Student: This site on a polymerase nucleotidyl transferase domain-containing protein from Bacteroidota sets exposed phenylalanines among acidic and basic side chains. How can a nanobody cover the rings while accommodating the charges?

Target: MKEIQKHQEDIVAACKKYKVSSLYAFGSVTREDFSKQSSDIDLLVVFQPIDLLDYSDNYFDLLFVLQGIFNRKVDLVTEKSLKNPYFIEEINKTKQLIYAEAS

Starting nanobody: QVQLQESGGGLVQAGGSLRLSCAASGRTSRPQGMGWFRKAPGKEREFVAAINLSYGREYYADSVKGRFAFSRDNAKNTVYLQMNSLKPEDTAVYYCVAVYDDDDDDYYYGFPDYWGQGTQVTVSS

Here is the predicted structure of the unmutated complex.
């Protein structure tokens, strides 16, 4: 989580720009054993209700902005991917909130 | 089976320039994004640059802003990275990456990305 917190302001700005409802970190970035060999950043994104074409464009722009922020590969997972129960279980074990839109 | 063909690496003196290219093939659909990562010995693989091919928005790592620039040939699914004012710190293997919008895969963790084999860039002092 220290890697995430180091960039908090930039991440929040990106989430607002691309209409993110919530953003979570999970996997190795949430642990203190985060290392160079397992250094990809695993994030789960939920977007605000936007139409399908905006969804795709916002996903890719957010992905590229986040890779620039972290200066490393980001695996940006969407809620569409949460159809796999083993993946859901892994996420739920480790996920930590980075950003939530104000209600 | 997506294939990425990289070219343009080589040896150059500091302050010099190189132009990388990457051509994507193997699918009839266009990639949604393309870009580069680089890996230097003893360092993490790091982001260099990417382009959203829908409307051409470009993203650069802070370490390369103002020195590296994209261009593209959409008819050939090819992107070019012009690398100017090269520094010894830019020495790395550069990997092309292409990302596709694959709506047909409900089990996929985000959208699939594909990687080239890499091209060596060496900047001597």
């Amino acid at each position: 989580m220290k890697e995430i917190q180091k960039h908090q302001e930039d991440i929040v700005a990106a989430c607002k720009k691309y209409k993110v409802s919530s953003l979570y970190a999970f996997g190795s970035v949430t642990r203190e054993d985060f290392s160079k060999q397992s250094s990809d950043i695993d994030l789960l994104v939920v977007f605000q209700p936007i139409d399908l074409l905006d969804y795709s464009d916002n996903y890719f722009d957010l992905l590229f902005v986040l890779q620039g922020i972290f200066n490393r590969k980001v695996d940006l997972v969407t809620e569409k991917s949460l159809k796999n129960p083993y993946f859901i279980e892994e996420i739920n074990k480790t996920k930590q909130l980075i950003y939530a839109e104000a209600s | 089976q997506v294939q990425l063909q990289e070219s343009g690496g080589g040896l150059v003196q500091a302050g010099g320039s190189l132009r990388l290219s990457c051509a994507a093939s193997g699918r009839t659909s266009r990639p949604q994004g393309m870009g580069w990562f680089r890996k230097a010995p003893g360092k993490e693989r790091e982001f260099v640059a990417a382009i959203n091919l829908s409307y051409g928005r470009e993203y650069y790592a802070d370490s390369v802003k103002g020195r590296f620039a994209f261009s593209r040939d959409n008819a050939k699914n090819t992107v070019y990275l012009q690398m100017n004012s090269l520094k010894p710190e830019d020495t790395a293997v550069y990997y092309c990456v292409a990302v596709y919008d694959d709506d047909d895969d409900d089990y996929y963790y985000g959208f699939p990305d594909y990687w080239g084999q890499g091209t060596q860039v060496t900047v001597s002092s």

Tutor: The structures and outcomes here all come from computation, not experiment. Numbering is sequential along each chain, with no antibody scheme.

Student: The first trial is Q32Y/V99W. Binder Gln32 in CDR1 and Val99 in CDR3 both rest against target Phe60. What happens?

Tutor: The modelled interface improves, and this becomes the running best. Tyr32 touches target Ser56 and Phe60, while Trp99 spans target Phe60, Leu63 and Phe64. Fuller cover of this hydrophobic patch probably outweighs binder Asp101 losing its contacts.

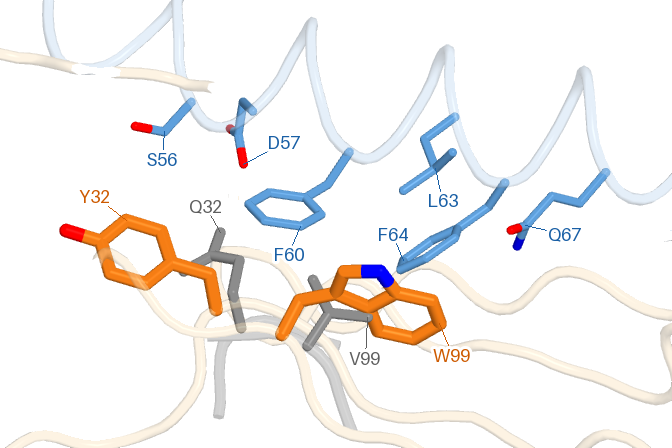
Q32Y/V99W near target Ser56, Phe60, Leu63 and Phe64, with old side chains gray, new ones orange and target residues blue. Here and below, any dashes link polar atoms that lie close in one sampled model; some don't hold up in repeat predictions, and the text doesn't count them.

Student: What about N52Q/D103V/D113E? Binder Asn52 hydrogen-bonds to target Asp57 and Asp61, binder Asp103 has no steady partner, and binder Asp113 pairs with target Lys73.

Tutor: Predicted affinity falls sharply. Glu113 keeps the salt bridge and Val103 stays unengaged, but Gln52 only grazes the helix. The lost hydrogen bonds may contribute.

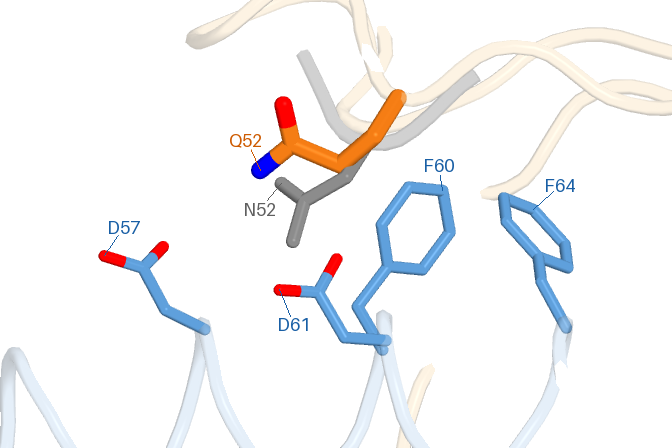
N52Q beside target Asp57, Phe60, Asp61 and Phe64.

Student: N52Y/Y55S/F111Y changes that asparagine too, with binder Tyr55, which touches target Asp57, and binder Phe111, which lies on target Tyr59 and Phe60.

Tutor: This variant is far less likely to bind, by the model. It cannot be placed reliably, so its contacts are unknown, and crowding by Tyr52 is only a guess.

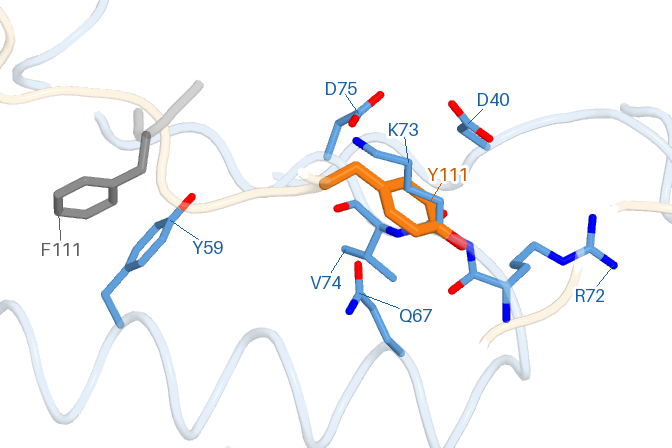
F111Y laid onto the earlier design's pose, near target Tyr59, Lys73 and Asp75.

Student: And N52Q/D113E alone, altering the same links to the target's aspartates and Lys73?

Tutor: Predicted binding is reduced against the running best. Glu113 holds its salt bridge, and Gln52 bonds to target Asp57 but not Asp61, a possible cost. The drop is milder than with D103V included, suggesting that change does harm despite making no steady contact.

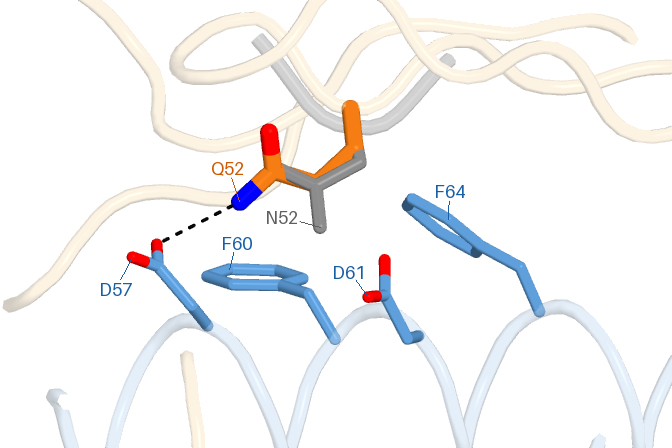
N52Q with target Asp57, Phe60, Asp61 and Phe64.

Student: How does R57Y/Y108R/G110E fare? Binder Arg57 forms salt bridges with target Asp57 and Asp61, binder Tyr108 touches target Lys80 and Ser81, and binder Gly110 brushes that serine.

Tutor: It is far inferior by the score, with no trustworthy placement. Removing a positive charge beside two carboxylates is a plausible cause, though the changes cannot be separated.

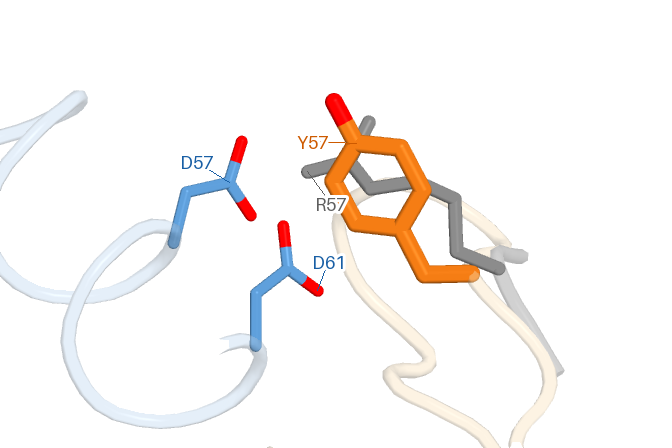
R57Y overlaid on the earlier design's pose, beside target Asp57 and Asp61.

Student: Y55T/Y108S replaces two binder tyrosines, one against target Asp57, the other against target Lys80 and Ser81.

Tutor: Predicted affinity rises, and both changes carry forward. Thr55 still touches target Asp57 and adds a hydrogen bond to Asp61. Ser108 makes little contact, but binder Tyr109 now meets target Val77 and Phe87. Either the new bond or a resettled CDR3 could explain the gain.

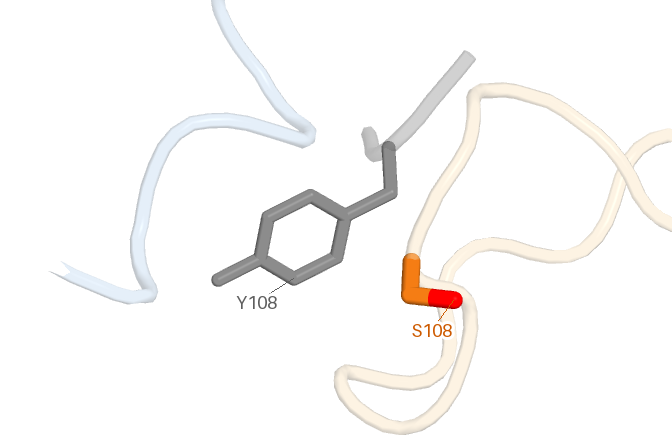
Y108S, with the old binder laid onto the new pose and no target residue close enough to draw.

Student: Then Y59T/G110A? Binder Tyr59 hydrogen-bonds to target Tyr18 and Asp61 and leans on Phe64 and Val65. Binder Gly110 skims the surface around target Thr78.

Tutor: Predicted binding is greatly reduced, and no dependable complex emerges. Threonine is probably too short to replace the tyrosine's ring and distant hydroxyl, although Ala110 may share the blame.

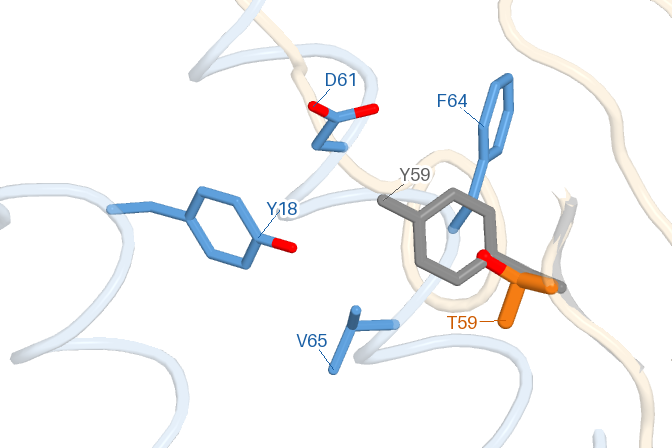
Y59T set onto the earlier design's pose, among target Tyr18, Asp61, Phe64 and Val65.

Student: In N52Q/D101F, binder Asn52 starts out bonded to target Asp61 and touching Phe64, while binder Asp101 has no stable contact.

Tutor: Predicted binding is essentially unchanged, so the running best stays. Gln52 bonds to target Asp57 instead, and Phe101 reaches target Leu52, Tyr55 and Ser56. That added packing may offset a cost of the glutamine.

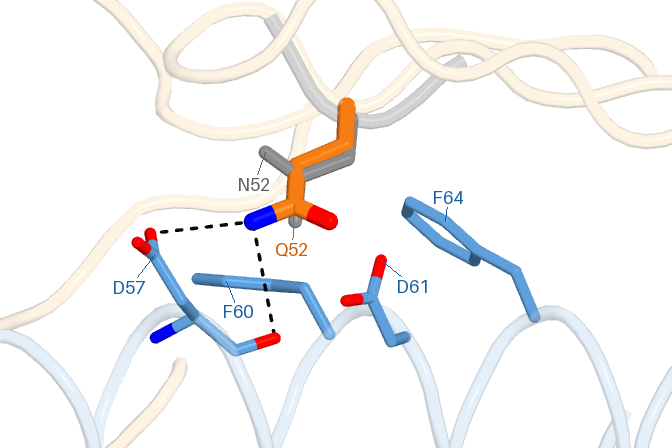
N52Q facing target Asp57, Phe60, Asp61 and Phe64.

Student: What of D101A/S108R/D113E? On the binder, Asp101 is unengaged, Ser108 grazes target Ser81, and Asp113 pairs with target Lys73 near target Asp75.

Tutor: It is superior by the score and becomes the running best. Ala101 brushes target Ser56 and Phe60, Arg108 finds no steady partner, and Glu113 has the same charged neighbours. Binder Phe111 gains contact with target Tyr55, but these small shifts do not clearly explain the gain.

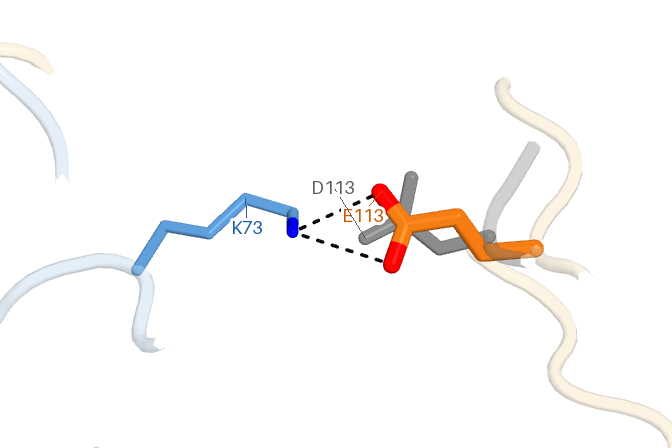
D113E beside target Lys73.

Student: S54H/Y59G changes binder Ser54, hydrogen-bonded to target Asp57, and the binder tyrosine spanning target Tyr18, Asp61, Phe64 and Val65.

Tutor: The modelled interface deteriorates. His54 preserves the bond, but Gly59 retains only a faint touch on target Phe64. Losing the tyrosine's packing and hydrogen bonds is the likeliest reason.

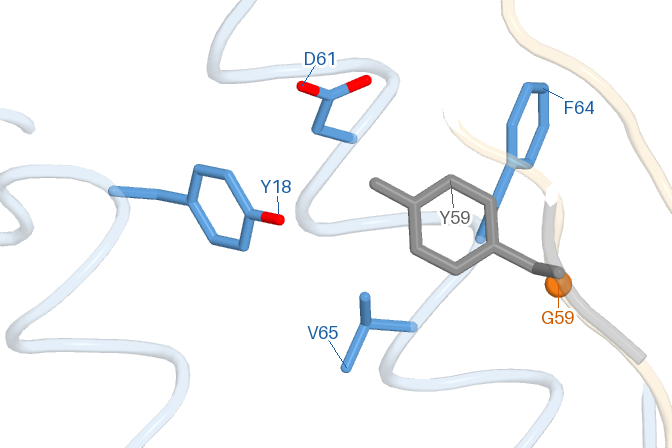
Y59G with target Tyr18, Asp61, Phe64 and Val65.

Student: And G33F/Y109T? Binder Gly33 just reaches target Phe64, and binder Tyr109 now rests on target Lys80.

Tutor: Predicted affinity falls steeply, and the binder's position becomes uncertain. There may be no room for a ring at position 33, or CDR3 may need its tyrosine.

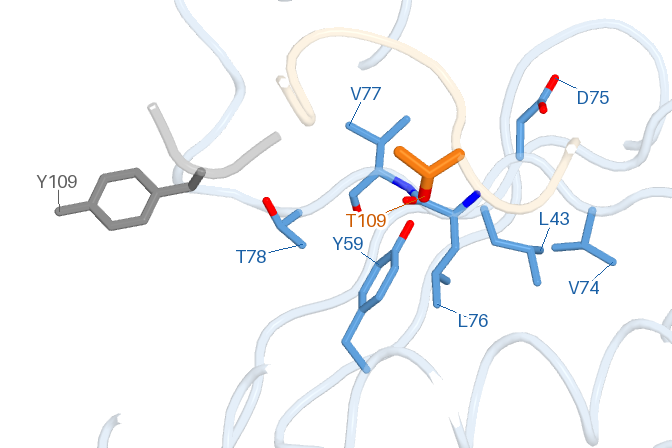
Y109T laid onto the earlier design's pose, near target Tyr59, Asp75, Val77 and Thr78.

Student: Y32N/Y107E/F111S replaces three binder aromatics. Tyr32 bonds to target Asp57 and covers Ser56 and Phe60, Tyr107 touches target Lys83, and Phe111 meets target Tyr55, Tyr59 and Phe60.

Tutor: It is about level by the score and is not kept. Asn32 bonds to target Ser56 and still touches Phe60, Ser111 stays against target Tyr59 and Phe60, and Glu107 has no lasting contact. The surviving contacts apparently suffice.

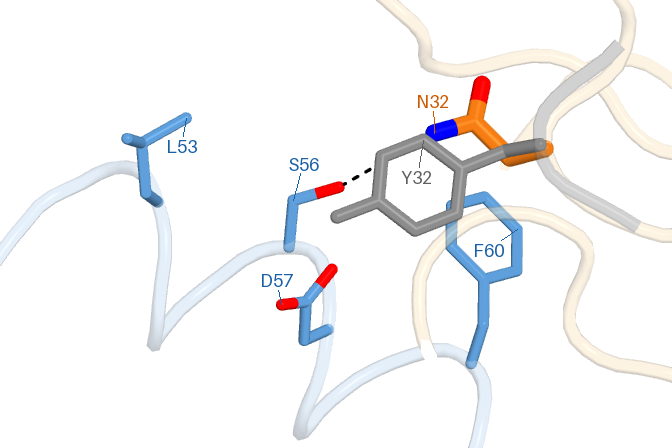
Y32N near target Leu53, Ser56, Asp57 and Phe60.

Student: What about R108D/G110D, where neither binder residue steadily touches the target?

Tutor: Predicted affinity holds about steady, and the running best stands. Asp108 gains a salt bridge with target Lys83, perhaps too exposed to water to add much. Asp110 has no partner, and its tolerance suggests glycine is not essential there.

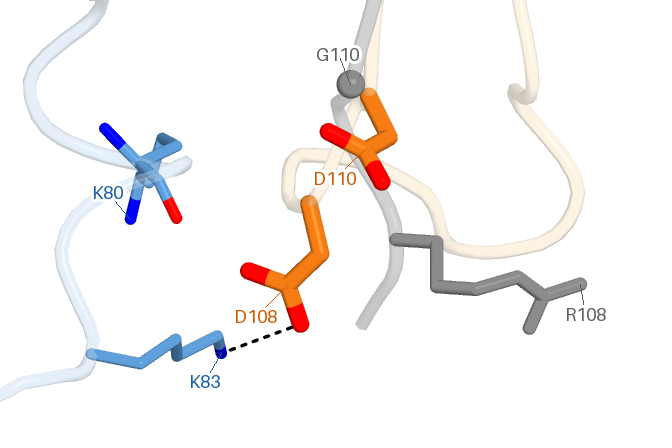
R108D/G110D near target Lys80 and Lys83.

Student: Consider T55K/F111W/E113M. On the binder, Thr55 bonds to target Asp61, Phe111 sits on the target's aromatic cluster, and Glu113 pairs with target Lys73.

Tutor: The modelled interface deteriorates badly. Lys55 trades its position's hydrogen bond for a salt bridge with target Asp57, which binder Tyr32 releases. Trp111 misses target Tyr55, and Met113 touches the lysine without pairing its charge. One new salt bridge seemingly cannot repay these losses.

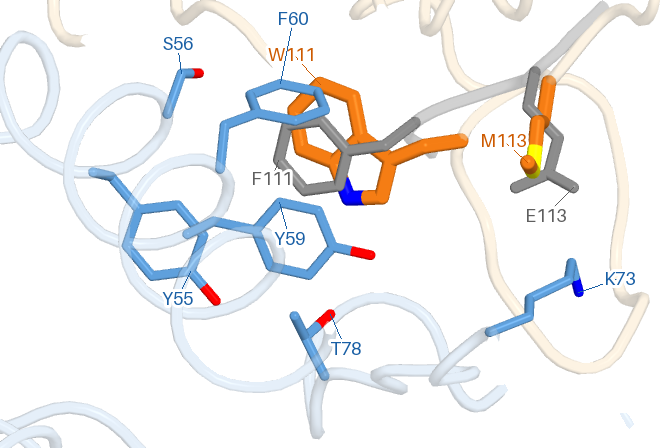
F111W/E113M with target Tyr55, Tyr59, Phe60 and Lys73.

Student: N52M/W99V/F111L alters binder Asn52, bonded to target Asp61 and the Asp57 backbone, binder Trp99, across target Phe60, Leu63 and Phe64, and the same Phe111.

Tutor: By the model, binding is much less likely. Met52 packs without hydrogen bonds, Val99 reaches only target Phe60, and Leu111 scarcely meets target Tyr59. Binder Ser54 and Thr55 lose their bonds too, so polar and hydrophobic losses probably combine.

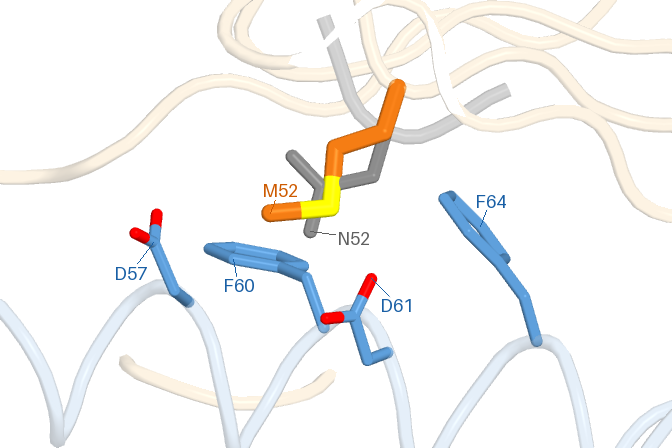
N52M beside target Asp57, Phe60, Asp61 and Phe64.

Student: How about Y32K/N52E/F111W? Binder Tyr32 and Asn52 bond to the target's acidic pair, while binder Phe111 lies on its aromatics.

Tutor: Predicted affinity falls a long way, leaving no credible arrangement to inspect. Glu52 might be repelled by target Asp57 and Asp61, but no change is isolated.

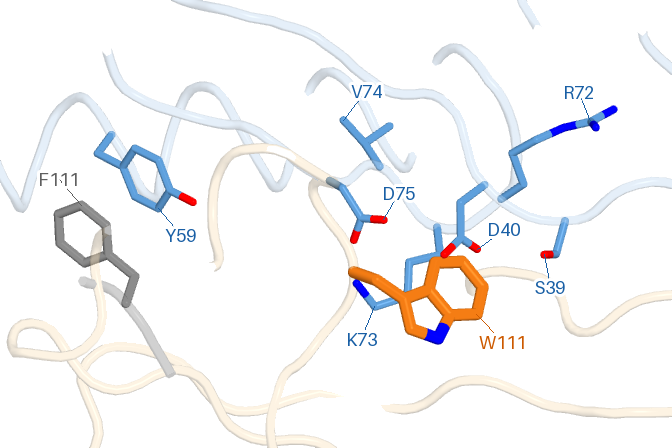
F111W overlaid on the earlier design's pose, near target Tyr59, Lys73 and Asp75.

Student: In Y32R/Y100I, binder Tyr32 starts against target Ser56, Asp57 and Phe60, and binder Tyr100 only brushes that phenylalanine.

Tutor: The result is inferior by the score. Arg32 bonds to target Ser56, pairs with Asp57 and touches Phe60, while Ile100 is unengaged. Binder Thr55 and Tyr59 each lose a hydrogen bond, so the changes may unsettle CDR2.

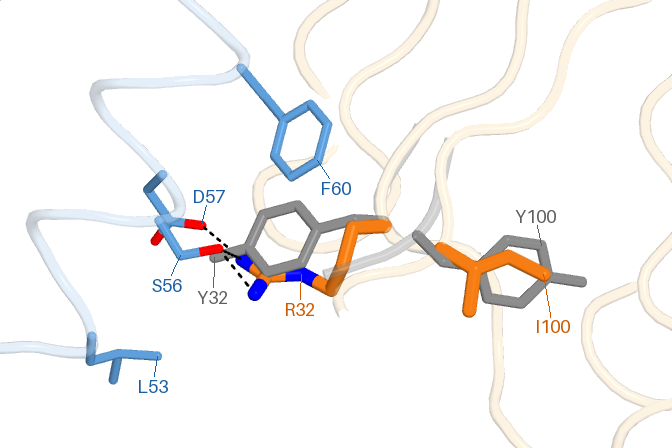
Y32R/Y100I near target Ser56, Asp57 and Phe60.

Student: And Y32R/Y100N, starting from those same contacts?

Tutor: Predicted binding is again reduced. Arg32 behaves as before, Asn100 finds no partner, and binder Thr55 again loses its bond to target Asp61. Arginine may be responsible, but both trials also remove binder Tyr100.

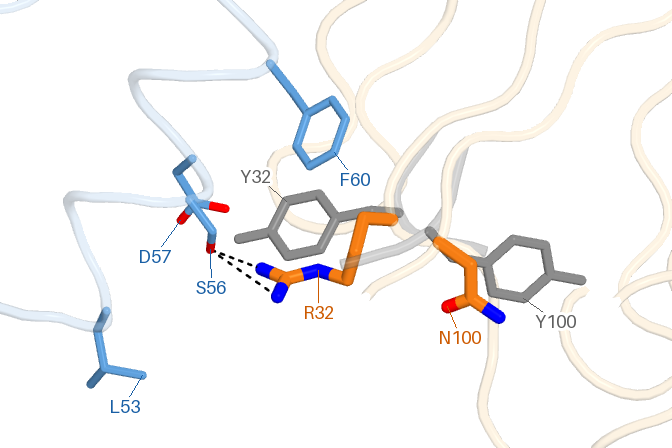
Y32R/Y100N near target Ser56, Asp57 and Phe60.

Student: Which design is best overall?

Tutor: The one carrying Q32Y/Y55T/V99W/D101A/Y108R/D113E. It is far superior to the start by the score, and its interface is predicted with confidence.

Its sequence is: QVQLQESGGGLVQAGGSLRLSCAASGRTSRPYGMGWFRKAPGKEREFVAAINLSTGREYYADSVKGRFAFSRDNAKNTVYLQMNSLKPEDTAVYYCVAWYADDDDDYRYGFPEYWGQGTQVTVSS

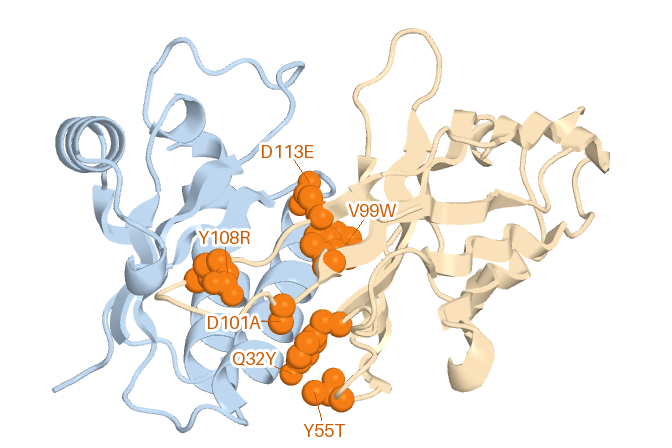
The whole final complex, with the target pale blue, the binder pale orange and side chains that differ from the start as orange spheres.

Student: So what does this target want from a binder?

Tutor: The predictions favor aromatic cover over target Phe60, Leu63 and Phe64, supplied by binder Trp99, Tyr32 and Tyr59. Beside that patch, target Asp57 and Asp61 suit compact hydrogen-bond donors, binder Asn52, Ser54 and Thr55, backed by binder Arg57. An acid at binder position 113 pairs with target Lys73, and the binder's framework Phe37, Phe47 and Trp115 pack around target Gln67 and Lys73.

Binder position 108 accepts varied side chains, and 111 tolerates serine in one combination, though every variant with a larger ring there scores poorly. The predictions argue against shrinking binder Tyr59 or Trp99, putting bulky or acidic residues at 52, or placing a positive charge at 32. Since the changes come in groups, these remain inferences, but they favor preserving the hydrogen-bond network over adding a lone salt bridge.